# Interface edits in a minibinder against a phage protein

The starting design is a 63-residue minibinder that lays two helices against its target, a phage protein. Structures and outcomes alike are computed rather than measured, with each effect judged by comparing predicted interfaces.

Target sequence: MIEIDIKADLERLTGLSAYPVALPSSVLEGIVYQRISDPKMITGLAKTSLVQARFQITFQIPNDYSKALKLEKTVLSAWEGITHGYIGSYPVQAVQRGNFIQYKEEQTENRVIWRVTRDFIMTYPEDAE

Starting design: QSLADEEGLTPAEKEAFRVANRVQAVREANPDGSLSPAENERLTSEAEKASQGIVDEDKKRAQ

In silico complex, binder last:
């Protein structure tokens, strides 16, 4: 499952903890990754099922917008443009940058939560054989 | 022989990925935004709880 390697690689690249779909309620600073879609690319005899998945990566950082941007750039620089390579130990055919969204949530007078979100389009063999 | 120990996944990590896969499956079955806001919130809350399990597990190991 590519999400295991996505988690590990996000944590290695950033030094932050990464979680699937949602952060724990006890965690203010961390990364969320989520598979948004993964349409199959059926090519010929279907012995290998390639998917073109869209992953949404959100960097949640209290009070430090610049840190959120730097972490996003770190991951973008590592993953964008991979061709016949790897995310951690998972073989991928391609990784392309996708949409970028950012917003803030004011929780208290002294706490603003920044969320910087980058989509990645990943082409890889599905591991559900 | 268990491959889970070789992958380095803890019980809480396995549960969090299981929940994430179920959330993805439900969302794929409803691709045009047919899930209500309440249904989406329930799915997110399940994922949040599962991810909290990882934090709780790590705290036990740090003792």
């Amino acid at each position: 499952m590519i999400e295991i390697d996505i988690k590990a690689d996000l944590e290695r690249l950033t030094g932050l903890s990464a979680y699937p779909v949602a952060l724990p309620s006890s965690v203010l600073e961390g990364i969320v990754y989520q598979r948004i879609s993964d349409p199959k690319m059926i090519t010929g005899l279907a012995k290998t099922s390639l998917v073109q998945a869209r992953f949404q990566i959100t960097f949640q950082i209290p009070n430090d917008y610049s840190k959120a941007l730097k972490l996003e750039k770190t991951v973008l620089s590592a993953w964008e443009g991979i061709t016949h390579g790897y995310i951690g130990s998972y073989p991928v055919q391609a990784v392309q940058r996708g949409n970028f969204i950012q917003y803030k949530e004011e929780q208290t007078e002294n706490r603003v939560i920044w969320r910087v979100t980058r989509d990645f389009i990943m082409t890889y063999p599905e591991d559900a054989e | 022989q268990s491959l889970a120990d070789e992958e380095g996944l803890t019980p809480a990590e396995k549960e969090a990925f299981r929940v994430a896969n179920r959330v993805q499956a439900v969302r794929e079955a409803n691709p045009d935004g047919s899930l209500s806001p309440a249904e989406n919130e329930r799915l997110t809350s399940e994922a949040e709880k599962a991810s909290q399990g990882i934090v709780d597990e790590d705290k036990k190991r740090a003792q």

The binder's loop residue Leu9 rests on target Ile4. In helix 1, Phe17 lies against target Met1, Glu3, Ile4, Lys7 and Tyr33, while Ala20, Gln24 and Glu28 face target Pro20, Arg35 and Asp38, respectively. Helix 2 follows the target segment from Tyr19 to Ser26, which is mostly loop. Binder Ala47, Ile54 and Val55 supply nonpolar contacts there, and Ser51 and Gln52 hydrogen-bond to the target backbone. This design is the current lead at the outset.

## Ala16Gly/Gln24Ile

Both edits fall in helix 1, where Ala16 grazes target Pro20 and Gln24 lies against target Arg35. Predicted binding is far weaker, and the mutant is discarded. It has no reliable placement on the target. Glycine may loosen the helix, but this pairing cannot separate the two edits.

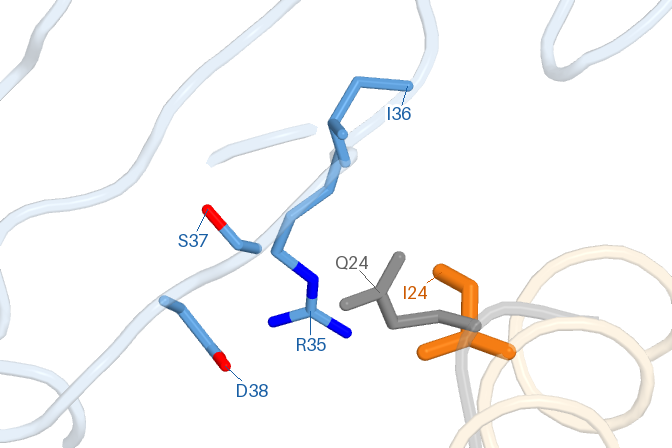
Gln24Ile near target Arg35 to Asp38, with the old side chain gray, the new one orange and target residues blue. The close-ups each come from a single predicted structure, whose polar contacts are dashed; the text follows the consensus of the predictions, so the two can differ.

## Ser51Gln

Binder Ser51, in helix 2, touches target Tyr19 and Pro24 and hydrogen-bonds to the backbone of Ala22. Glutamine is predicted to be very harmful, so serine stays. No convincing complex emerges, possibly because glutamine is too long for a site so close to the target backbone.

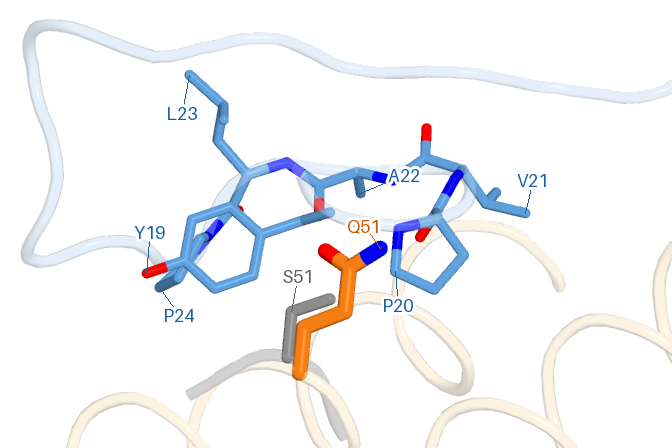
Ser51Gln, overlaid on the earlier pose, beside target Tyr19 to Pro24.

## Gln24Ile/Ser51Gln

This mutant combines edits at binder Gln24, which meets target Arg35, and Ser51, which bonds to target Ala22. Predicted binding is much weaker, and the starting design remains the current lead. The binder's position is again uncertain. Ser51Gln does comparable damage alone, so little is learned about isoleucine.

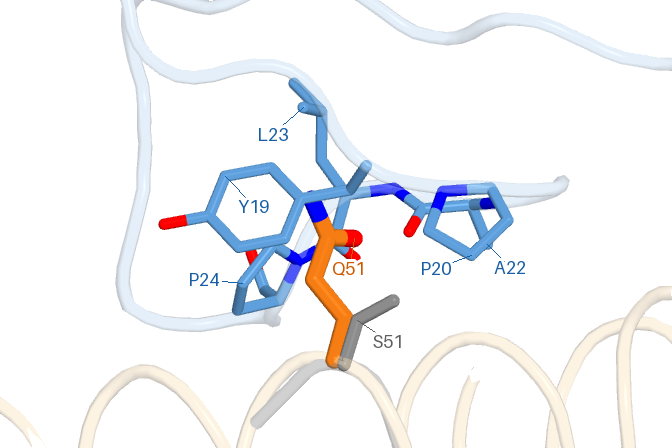
Ser51Gln of the double mutant, overlaid on the earlier pose, near target Tyr19, Ala22 and Pro24.

## Thr44Lys/Ser51Asn

In helix 2, Thr44 only brushes target Ala22, the residue to which Ser51 hydrogen-bonds. With lysine and asparagine in their places, predicted binding is stronger, and the mutant becomes the current lead.

Asn51 keeps serine's contacts and adds a hydrogen bond to the backbone of target Pro20, while Lys44 stays marginal. Elsewhere, binder Asn21 meets target Met1, Val23 meets target Val21, and Phe17 leaves target Tyr33. Asparagine, one methylene shorter than glutamine, plausibly brings an amide to the backbone without crowding it, although neither edit is tested alone.

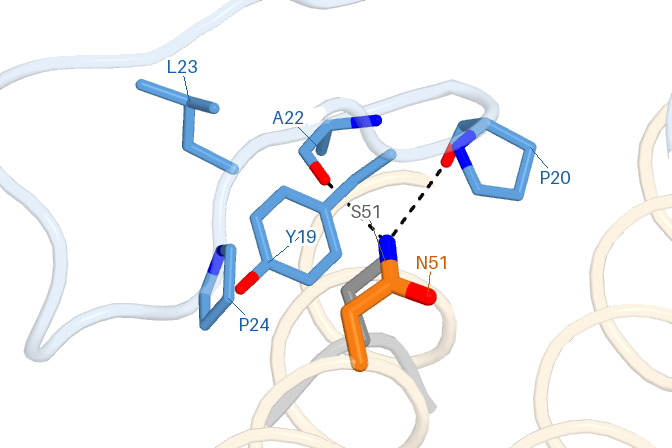
Ser51Asn with target Tyr19, Pro20, Ala22 and Pro24.

## Asn21Val/Ala47Ile

Asn21 in helix 1 touches target Met1, and Ala47 in helix 2 sits on target Val21. The pair of edits is predicted to be strongly harmful and is dropped. The mutant cannot be placed with confidence. Isoleucine may overfill a space suited to alanine, though valine could also contribute.

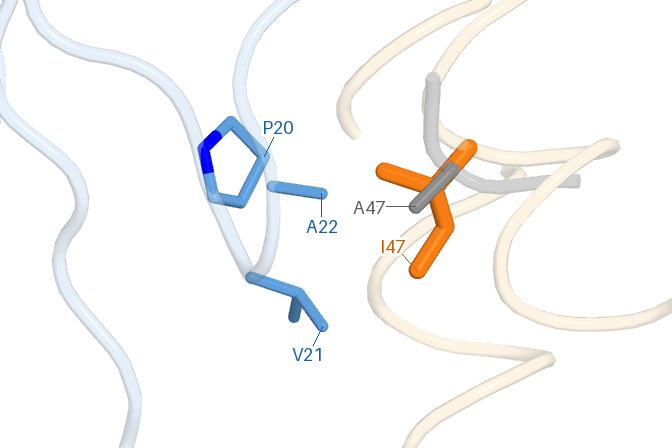
Ala47Ile beside target Pro20, Val21 and Ala22.

## Glu28Lys

Glu28 in helix 1 holds its negative charge close to that of target Asp38. Reversing the charge is predicted to be helpful, and the edit joins the current lead. Lys28 forms a salt bridge with Asp38, so the gain probably comes from exchanging repulsion for attraction.

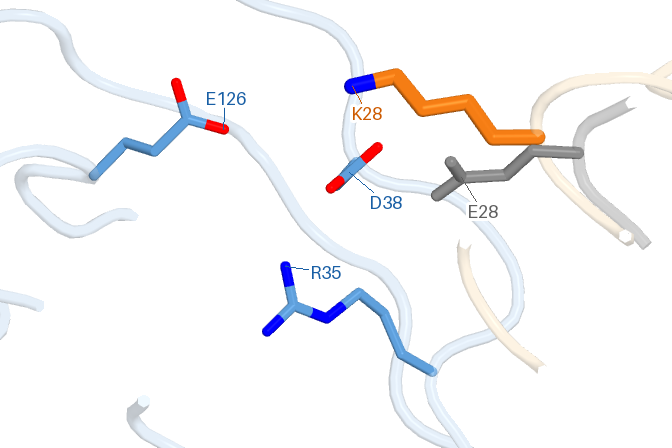
Glu28Lys with target Arg35, Asp38 and Glu126.

## Leu9Met/Lys28His

Binder Leu9 contacts target Ile4, and Lys28 pairs with target Asp38. Replacing both makes predicted binding far weaker, and neither edit is kept. Met9 still reaches Ile4, but His28 has no consistent partner. Binder Asn21 also loses target Met1, while Phe17 regains target Tyr33. Histidine is shorter than lysine and mostly uncharged, and the missing salt bridge likely explains part of the loss.

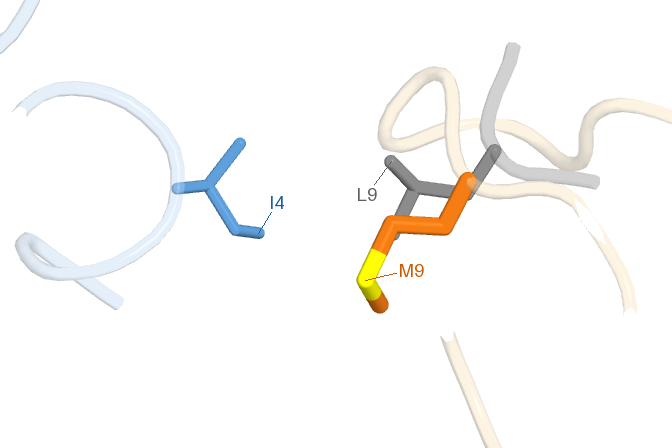
Leu9Met beside target Ile4.

## Leu9Val

Here the binder's loop leucine, which leans on target Ile4, is edited alone. Predicted binding is weaker, and leucine is retained. Val9 scarcely reaches Ile4, and binder Gln52 loses its hydrogen bond to the backbone of target Ser25. Valine is also nonpolar but seems too short to cover this patch.

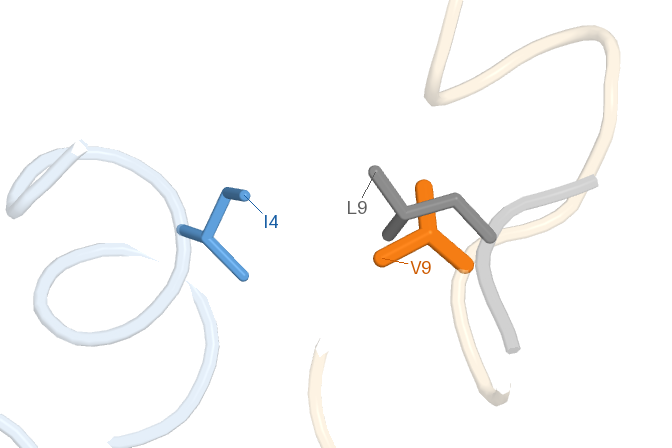
Leu9Val beside target Ile4.

## Ala20Trp

Ala20 in helix 1 sets its methyl group against target Pro20. Tryptophan is predicted to be severely harmful and is not adopted. The modelled complex has no dependable arrangement, which suggests that the helix lies too near the target to admit an indole ring.

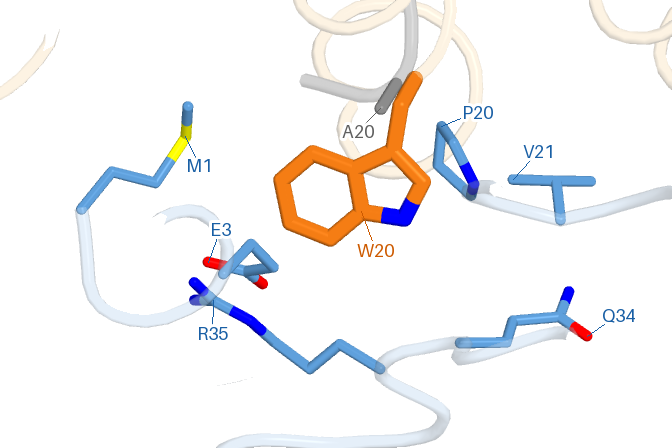
Ala20Trp among target Met1, Glu3, Pro20, Val21, Gln34 and Arg35.

## Gln24Ile

Binder Gln24, which lies along target Arg35, is now edited by itself. Predicted binding is stronger, and the edit is carried forward. Ile24 keeps the Arg35 contact, and binder Lys28 now sits near that arginine's like charge. Isoleucine may suit the hydrocarbon stem of arginine better than glutamine does. The earlier losses with this edit therefore probably arise from its partners, although the surrounding sequence has since changed.

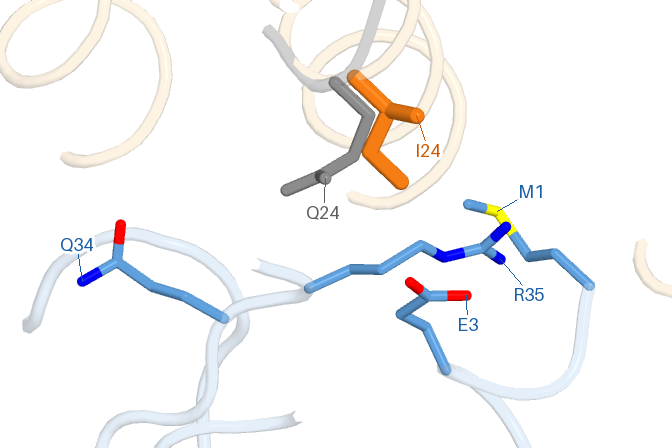
Gln24Ile with target Met1, Glu3, Gln34 and Arg35.

## Lys28Glu/Lys44Thr

Two binder lysines revert to their starting residues: Lys28, which pairs with target Asp38 near Arg35, and Lys44, which skims target Val21 and Ala22. The reversion is predicted to be harmful, so both lysines stay. Glu28 again faces the like charge of Asp38, and Thr44 grazes Ala22. Binder Ile24 gains target Val21, and Glu7 is no longer near target Asp5. Loss of the salt bridge is the likeliest cause, in line with Glu28Lys alone.

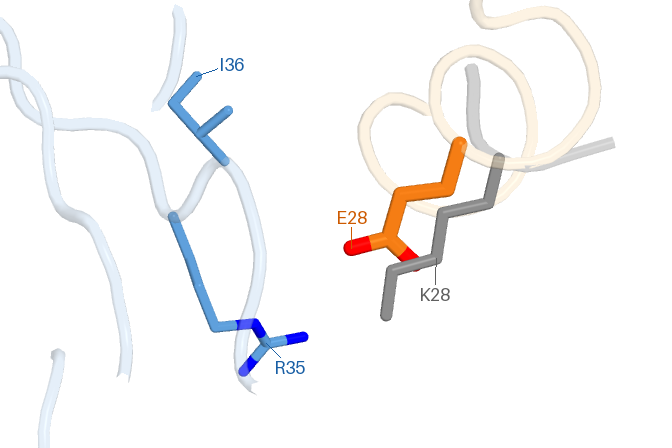
Lys28Glu near target Arg35 and Ile36, with the old binder overlaid on the new pose.

## Val55Asn

Val55 in helix 2 rests on target Pro24. With asparagine, predicted binding is much weaker, and the current lead is unchanged. Asn55 still touches Pro24 and adds a hydrogen bond to target Ser26. Among other shifts, binder Phe17 loses target Lys7 and Arg27 gains target Ile36. The new bond may not repay the cost of stripping water from an amide beside a nonpolar proline ring.

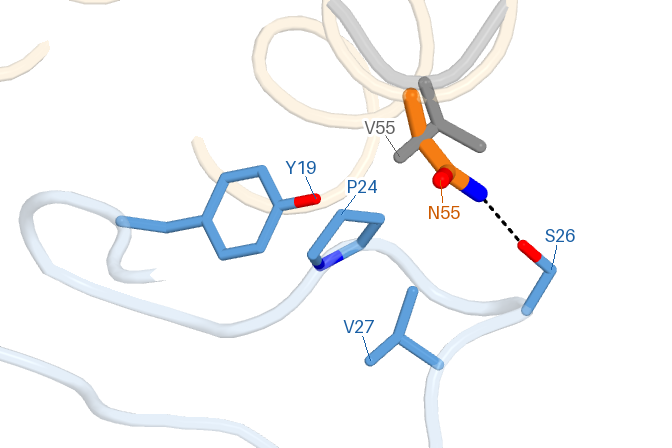
Val55Asn with target Tyr19, Pro24, Ser26 and Val27.

## Asp58Glu

Asp58 in helix 2 has no lasting contact with the target. Lengthening it to glutamate is predicted to be harmless but brings no clear gain, and aspartate stays. Glu58 also lacks a partner, which probably explains the neutral result. Binder Glu7 moves away from target Asp5 without evident benefit.

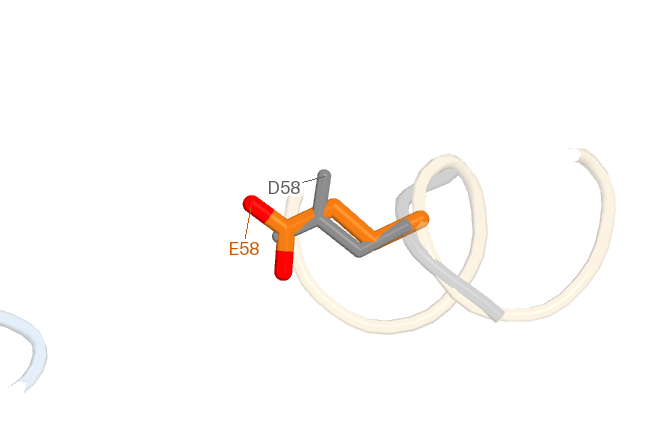
Asp58Glu, with no target residue close enough to be drawn.

## Asn51Val

Binder Asn51 sits against target Tyr19 and Pro24 and bonds to the backbone of Pro20 and Ala22. Valine leaves predicted binding far weaker and is rejected. No trustworthy binding mode is found. The valine side chain cannot form hydrogen bonds, so it presumably leaves those backbone groups without a partner.

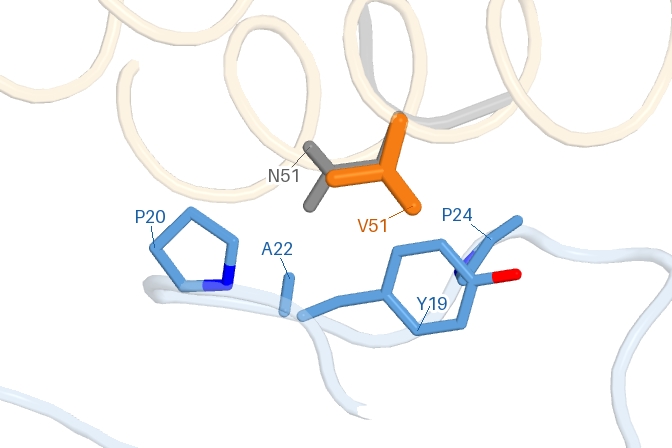
Asn51Val, overlaid on the earlier pose, with target Tyr19, Pro20, Ala22 and Pro24.

## Asn21His/Glu48Arg

Asn21 in helix 1 touches target Met1, and Glu48 in helix 2 lies over target Pro24 and Ser25. Predicted binding is essentially unchanged, and the current lead stands. His21 keeps the Met1 contact. Arg48 retains glutamate's contacts, extends to target Ala22 and hydrogen-bonds to the backbone of target Leu23. The contacts do not explain why these additions bring no gain.

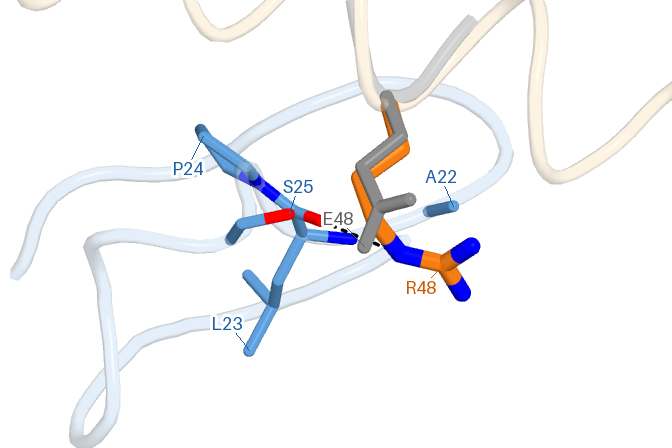
Glu48Arg beside target Ala22 to Ser25.

## Glu48Trp

The same binder glutamate, against target Pro24 and Ser25, becomes tryptophan. This edit is predicted to be highly harmful and is set aside. The mutant finds no well-defined seat on the target. Flexible glutamate and arginine can probably bend along the loop in a way that a broad, rigid ring cannot.

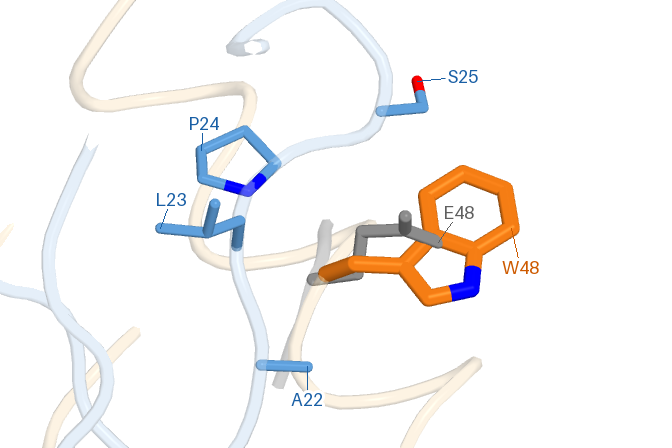
Glu48Trp beside target Ala22 to Ser25.

## Gln24Ile/Glu28Lys/Thr44Lys/Ser51Asn

The best design carries these four edits. Its interface is modelled with confidence, and its predicted binding is far stronger than that of the starting design.

Final design: QSLADEEGLTPAEKEAFRVANRVIAVRKANPDGSLSPAENERLKSEAEKANQGIVDEDKKRAQ

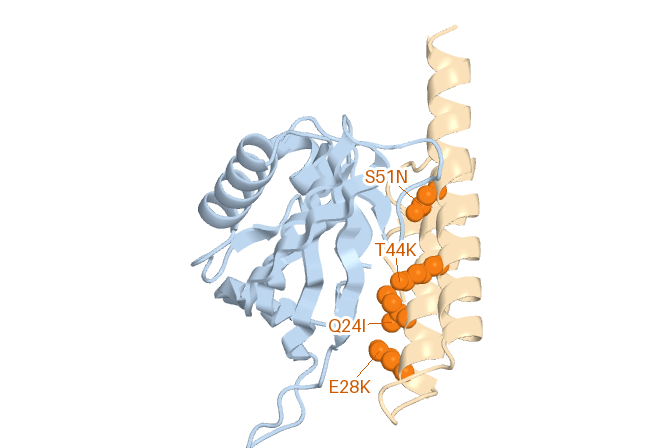
The whole final complex, with the target pale blue, the binder pale orange and side chains that differ from the start as orange spheres.

## What the target wants from a binder

Along the target segment from Tyr19 to Ser26, the predictions favor backbone hydrogen bonds flanked by nonpolar contacts. Binder position 51 needs a compact polar side chain: asparagine appears in the best design, serine is accommodated, and glutamine and valine are strongly disfavored. Position 55 prefers valine to asparagine against target Pro24. Binder Gln52 and Ile54, like Phe17 on helix 1, also form part of the interface, though no mutant tests them.

Elsewhere on the binder, the predictions favor leucine at position 9 to reach target Ile4, isoleucine at 24 against target Arg35, and lysine at 28 opposite target Asp38. The contribution of binder Lys44 is unresolved.

The predictions argue against tryptophan at binder positions 20 and 48, an acid facing target Asp38 and, less certainly, added bulk at binder position 47. An extra hydrogen bond does not by itself strengthen predicted binding, and the side chain that makes it apparently must also suit the size and polarity of its site.